An antibody Fv against a Bacillus transporter

The binder covers a patch of loops and short helical stretches on a Bacillus transporter, where aromatic rings and prolines lie beside polar side chains and a lysine. All structures and binding effects described here are predicted by computation, and none is measured.

Target sequence: MNNQFCSCQSDDAPNLLPPSNPPNVPSTFANPITTGQMKSWMCNCLGRWGYLRLYIPGTFGRNLWFFPTEVRRYDVSGYTWQDGHRFKVTYQYKQISNFMCFA

Starting Fv: VH: EVQLVESGGGLVQPGRSLRLSCAASGFTFRNEFMHWVRQAPGKGLEWVSGILTDSSNRGYADSVKGRFTISRDNAKNSLYLQMNSLRAEDTALYYCAKDLDDPDLIVHVLSVWGQGTMVTVSS VL: DIQMTQSPSSVSASVGDRVTITCRATQGIGPFLAWYQQKPGKAPKLLIYAASTLQSGVPSRFSGSGSGTDFTLTISSLQPEDFATYYCQQFHISSNTFGGGTKVEIK

Folding the sequences together gives this model.
């Protein structure tokens, strides 16, 4: 079974801003997904903002806007949005519980 | 072979502090999520704390929040638990544990455990 | 937080018996449950994760089932080395909680 590797043409910060309000997520967004599903959904979300559930031990986790730019075998790079600013980040898939694309 | 070896346990009076260490070998420590779990004598397992590869992402059980601090030194392949303001109910065997590395599933279960270090909090 | 209730608290059985241990969550956790075995004086050992996936090296007589709130660990033919306490653990993203344990005693 093949893992996809995909990337944007440029790793520059996105011009688009995420929506100002958090999205309505289904109740299933609280459930972890497979690594294969995550890579596929992120590759279909390149160049767009998605919503990511970050695993934090002993907590409900943390939801944040995520703009994927490069999906690799073990991790993904892109941008988060916090307090009106974009930040370039790299996350291992095992620290991400779920992801969904918006747009 | 994957190994986790805890140290630093001992007998300590209530209100005092103790620092536990866990030496890791046989895997790429900096890529792995790590946990502390404790077991009071004759009792069940209690998750205490966890830390991601990024030390700013940490979690604690409510019973230890504000008193215990988990940390890691990736250069030394070491995990730590600073335990302050110790109480009698903190008496337990403390285990270091590694999160499972499953390439197909994103899970947070404890695949490798050390043998534990005993902490006794008594007057 | 999600609470886990195991039953029975102990069971006494003979070699070759089928042993069933249950674990119930206070709210749905999907398949995000693990089972651990702990022998006296030893660290716990992961047996099963994601409700039914056997960890590498675990004998096939161990199996897990369930989803949502009710989960079962089954030992199809109890062996002398299966004398131990068994713990469930939920790993749904809200918290990490162990059940109270089930002690399996071999006659």

Binder residues are labelled HC (heavy chain) or LC (light chain), and unlabelled residues belong to the target. Numbering runs sequentially along each chain, without an antibody numbering scheme. Each new design is made from, and compared with, the best so far, called the working design.

1. HC F33A and LC F32I each remove an aromatic ring. HC Phe33 lies against Tyr55, Lys94 and Gln95, and LC Phe32 against Asn31 and Pro32. The variant's predicted grip on the target is far looser than before. No reliable bound structure emerges. Alanine probably leaves a gap beside Tyr55, though either swap could contribute.

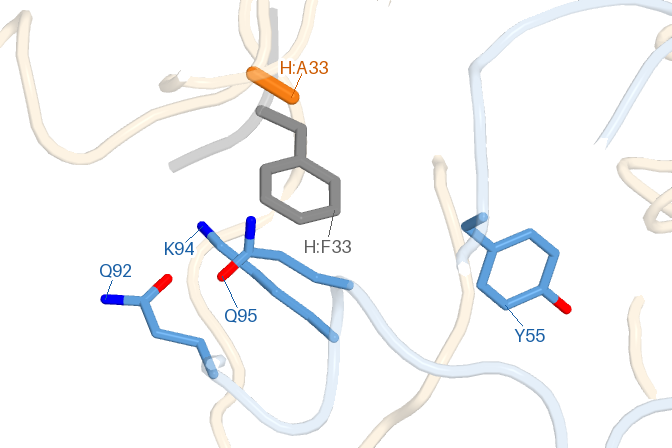
HC F33A near Tyr55, Lys94 and Gln95, with the old side chain gray, the new one orange and target residues blue. Here and below, any dashes link polar atoms that lie close in one sampled model; the text follows the consensus of the predictions, so the two can differ.

2. HC F33G removes the same heavy-chain ring, while LC S94R replaces a serine resting against Phe60. If these swaps go ahead, the working design is expected to remain much the better binder. The variant cannot be placed with confidence. Glycine offers no side chain for packing, and arginine may be too long for the serine's place.

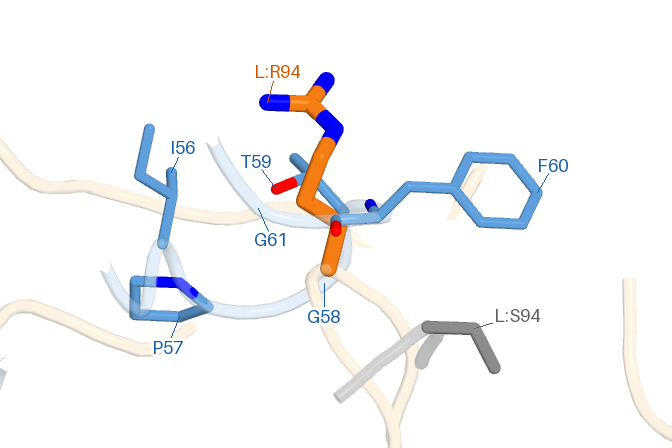
LC S94R overlaid on the earlier pose, near Thr59 and Phe60.

3. HC G59S alters a glycine that grazes Pro57, and LC F32Y adds a hydroxyl to the ring beside Asn31 and Pro32. For this variant, the modelled interface binds worse. HC Ser59 hydrogen-bonds to the Pro57 backbone, and HC His35 gains contact with that proline. LC Tyr32 lies against Pro32 and bonds to its backbone, but no longer packs with Asn31. The new bonds may not repay the cost of taking polar groups out of water.

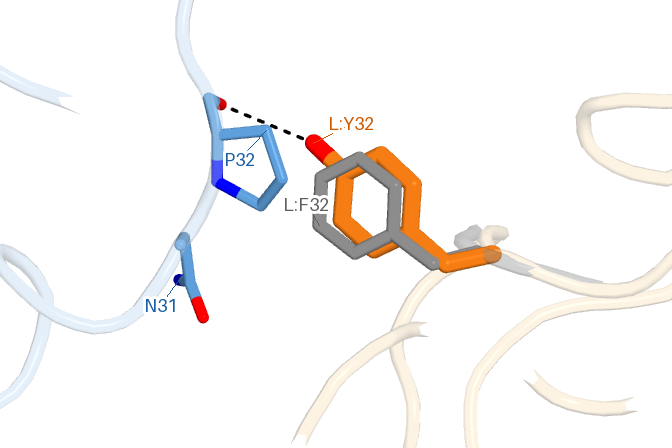
LC F32Y beside Asn31 and Pro32.

4. HC G50F replaces a glycine at the edge of Pro57, and HC I106F replaces an isoleucine set against Tyr93 and Lys94. The predicted grip is much looser, and the binding position becomes uncertain. Both swaps add bulk, so crowding at either site is plausible.

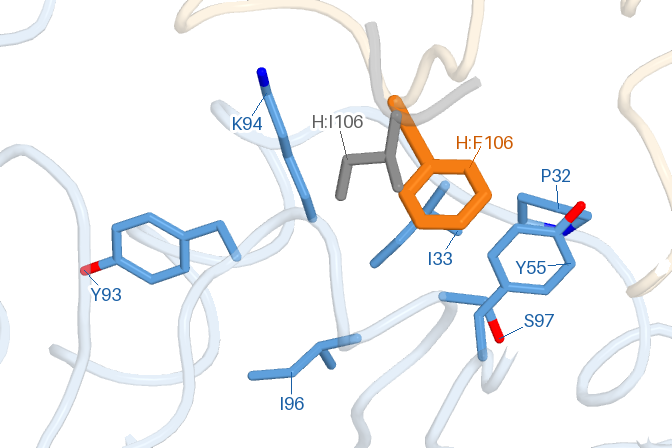
HC I106F near Tyr93 and Lys94.

5. HC H108A trims the histidine that meets Tyr55, and LC S94G removes the side chain touching Phe60. With these swaps, the working design is predicted to stay far ahead. No dependable complex is obtained, perhaps because both aromatic target residues lose a packing partner.

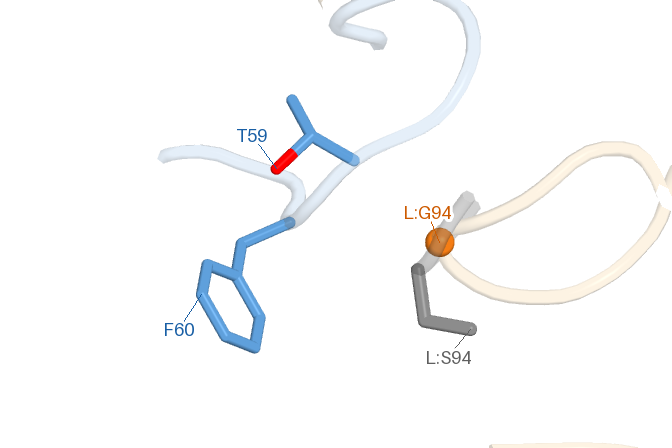
LC S94G beside Thr59 and Phe60.

6. HC D99F replaces an aspartate that just reaches Tyr55. LC I93D replaces an isoleucine lightly touching Ala30, Arg53, Thr59 and Phe60. The interface is computed to bind much worse, and its geometry is unresolved. The new ring may not fit, or the new charge may sit poorly beside Phe60 despite the nearby Arg53.

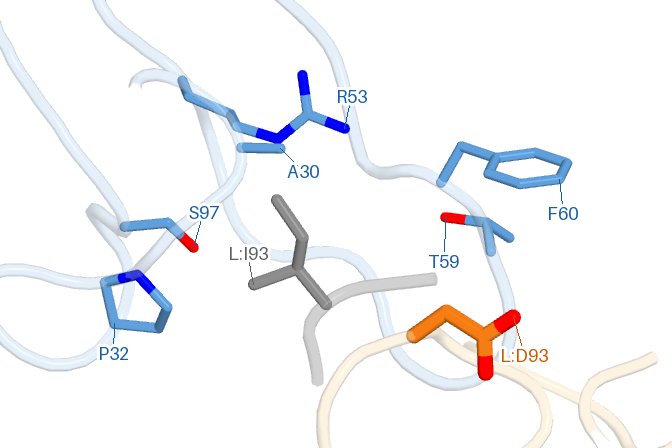
LC I93D overlaid on the earlier pose, near Ala30, Arg53, Thr59 and Phe60.

7. HC H108T and LC S94T put threonine in place of the histidine against Tyr55 and the serine against Phe60. The predicted grip is far looser than before, with no trustworthy arrangement of the partners. Threonine lacks histidine's flat ring and adds a branch to serine, and either difference could matter.

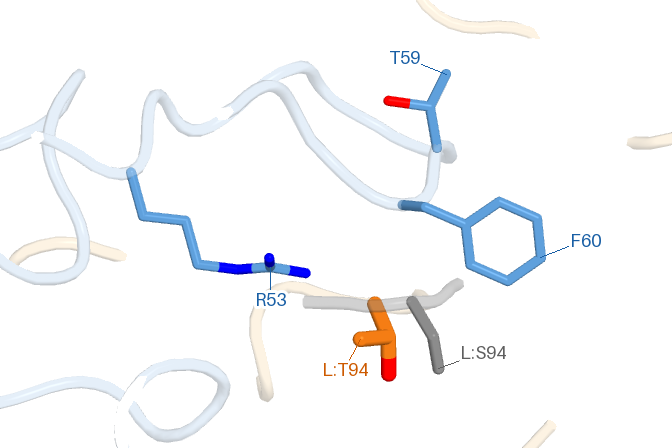
LC S94T near Arg53, Thr59 and Phe60.

8. HC R58L replaces an arginine that skims Ile56 and Pro57, and LC F32I replaces the ring against Asn31 and Pro32. If these swaps go ahead, the working design is predicted to be outperformed, so the variant takes its place. HC Leu58 still only skims its neighbours, but HC Asn57 now meets Ile56 and hydrogen-bonds to the Tyr55 backbone. LC Ile32 keeps contact with Pro32, while LC His92 loses its bond to Asn31. The heavy-chain loop may settle better, though neither swap is isolated. Since LC F32I is tolerated here, HC F33A is the likelier source of trouble in design 1.

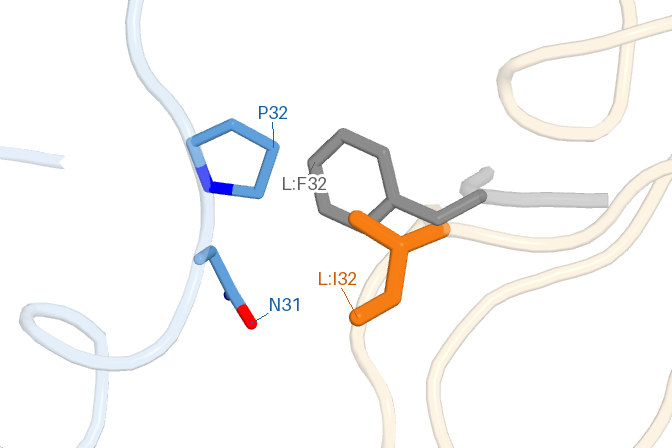
LC F32I beside Asn31 and Pro32.

9. HC P103E replaces a proline whose backbone hydrogen-bonds to Thr35. The modelled interface binds about as well as before, and the swap is not kept. HC Glu103 preserves the bond, although LC Ile93 loses its packing with Phe60. A contact made through the backbone probably depends little on this side chain.

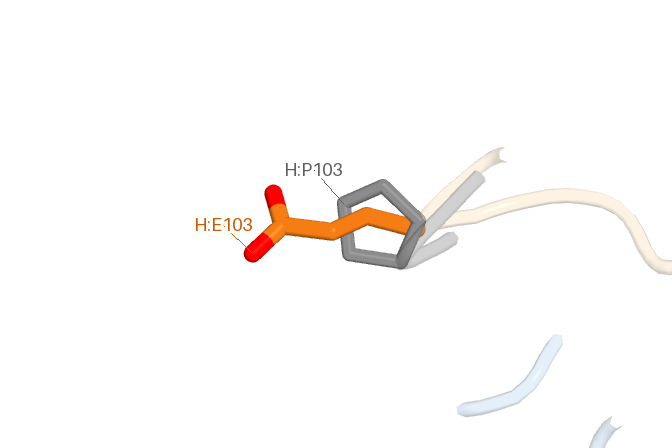
HC P103E, with no target residue close enough to be drawn.

10. HC D104E lengthens an aspartate whose backbone bonds to that of Thr35, and LC G30Y replaces a glycine in slight contact with Asn31. The predicted grip is tighter, and this becomes the working design. HC Glu104 keeps the Thr35 bond and adds one to the Gly36 backbone, while LC Tyr30 covers Asn31 and Pro32. HC Asp101 gains a salt bridge to Lys94, and HC Ile106 loses Tyr93. Longer reach and added ring packing may both help, but their shares are unknown.

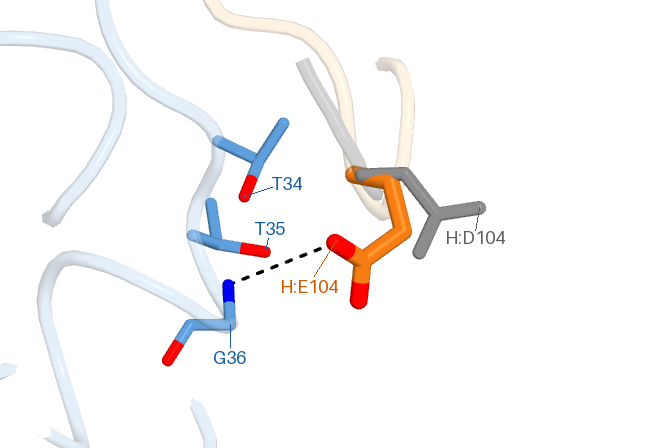
HC D104E beside Thr34, Thr35 and Gly36.

11. HC F33L replaces the ring against Tyr55, Lys94 and Gln95, and HC L58I reshapes the leucine near Ile56 and Pro57. With these swaps, the working design is expected to remain by far the better binder. HC Leu33 retains Tyr55 and Lys94 but loses Gln95, and HC Ile58 brushes only Ile56. HC Asn57 loses its bond to Tyr55, although HC Ile106 regains Tyr93. Every design lacking HC Phe33 fares badly, suggesting that its broad ring matters, but each also carries another swap.

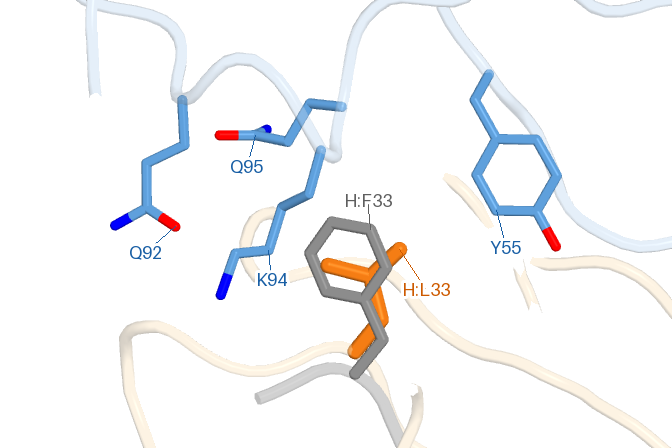
HC F33L near Tyr55, Lys94 and Gln95.

12. HC G59F alone replaces the glycine bordering Pro57. The interface is predicted to bind far worse, and no convincing complex forms in the model. Together with the serine in design 3, this suggests little room for a side chain, or a backbone shape that needs glycine.

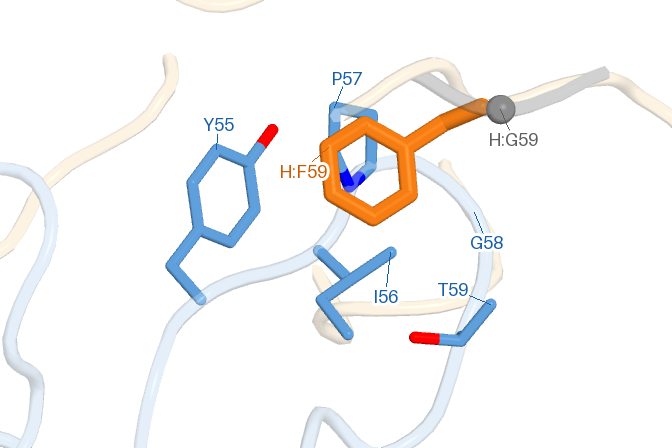
HC G59F overlaid on the earlier pose, near Ile56, Pro57 and Gly58.

13. HC H108L replaces the histidine that rests on Tyr55 and, in the working design, hydrogen-bonds to the Lys94 backbone. The predicted grip is much looser, and the variant has no reliable placement. This lone swap suggests that hydrophobic bulk cannot stand in for a flat, polar ring, consistent with the alanine and threonine designs.

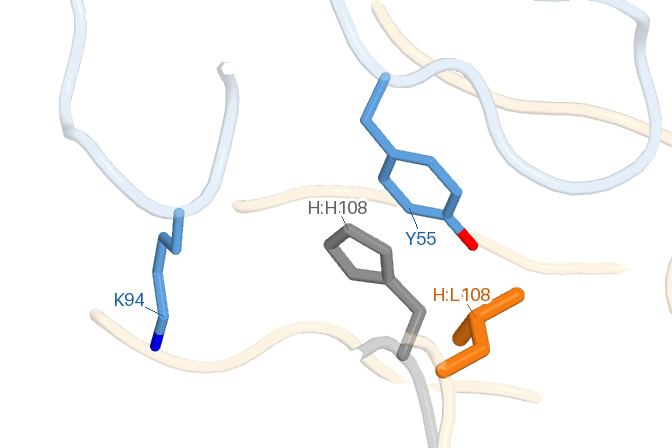
HC H108L beside Tyr55 and Lys94.

14. HC H35N and HC I51R replace residues in marginal contact with Tyr55 and Pro57, respectively. If they go ahead, the working design is predicted to bind far better than the variant, whose bound structure is uncertain. Such slight contacts do not explain the loss, but the swaps may disturb the antibody's own packing.

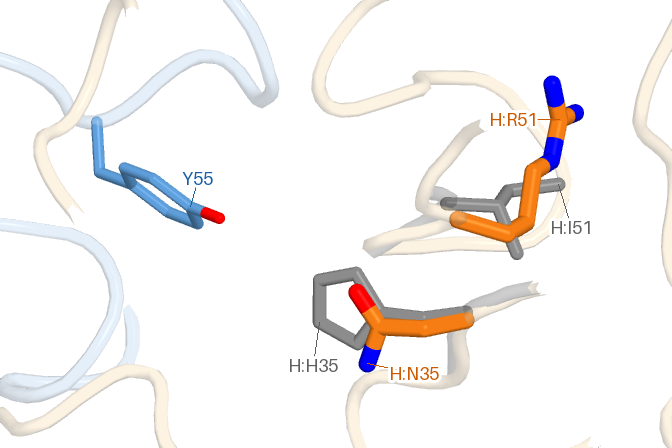
HC H35N and HC I51R overlaid on the earlier pose, near Tyr55.

15. HC D99E lengthens the aspartate at the fringe of Tyr55. The modelled interface binds better, and the swap joins the working design. HC Glu99 now hydrogen-bonds to Tyr55, while HC His108 keeps its packing there but loses its bond to Lys94. The extra methylene probably brings the carboxylate within reach of the tyrosine, which the phenylalanine of design 6 could not engage in the same way.

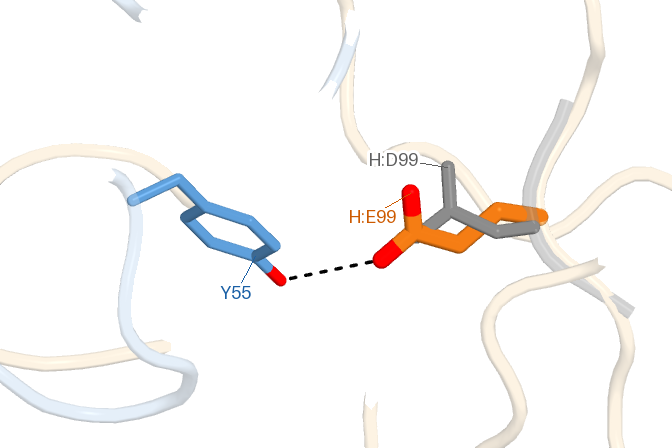
HC D99E beside Tyr55.

Design 15 is the best overall, carrying HC R58L, D99E and D104E with LC G30Y and F32I. Its interface is modelled with confidence, and its predicted binding is far better than at the start.

Final Fv: VH: EVQLVESGGGLVQPGRSLRLSCAASGFTFRNEFMHWVRQAPGKGLEWVSGILTDSSNLGYADSVKGRFTISRDNAKNSLYLQMNSLRAEDTALYYCAKELDDPELIVHVLSVWGQGTMVTVSS VL: DIQMTQSPSSVSASVGDRVTITCRATQGIYPILAWYQQKPGKAPKLLIYAASTLQSGVPSRFSGSGSGTDFTLTISSLQPEDFATYYCQQFHISSNTFGGGTKVEIK

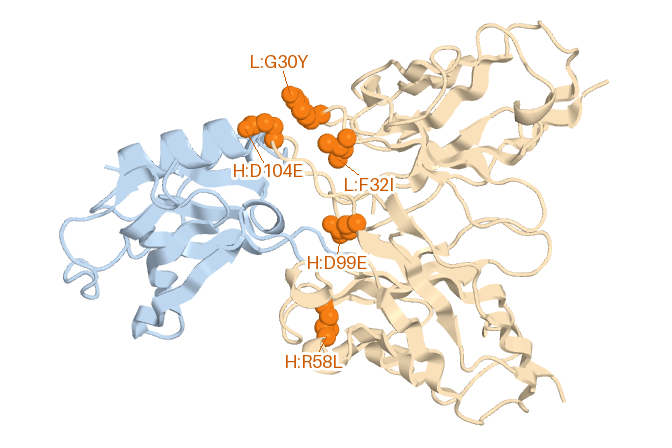
The final complex, with the target pale blue, the binder pale orange and side chains that differ from the start as orange spheres.

The predictions favor a binder built around Tyr55 and Lys94. Tyr55 is best served by rings at HC Phe33 and HC His108, nonpolar packing from HC Leu52, and a glutamate at HC 99 long enough to hydrogen-bond. Lys94 takes salt bridges from HC Glu32 and HC Asp101, a backbone bond from HC Asn31, and packing from HC Phe33 and HC Ile106. Beside them, Pro57 lies against HC Trp47 and HC Leu52, and the favored designs keep glycine at HC 50 and 59.

Around this core, the predictions favor HC Glu104 bonding to the backbone of Thr35 and Gly36, LC Tyr30 against Asn31, and nonpolar LC Ile32 against Pro32. Phe60 is met by LC Ile93 and the small LC Ser94, although these preferences all rest on paired swaps. The changes to avoid are removing the rings around Tyr55, adding bulk beside Pro57, and adding hydrogen bonds on the assumption that they must help.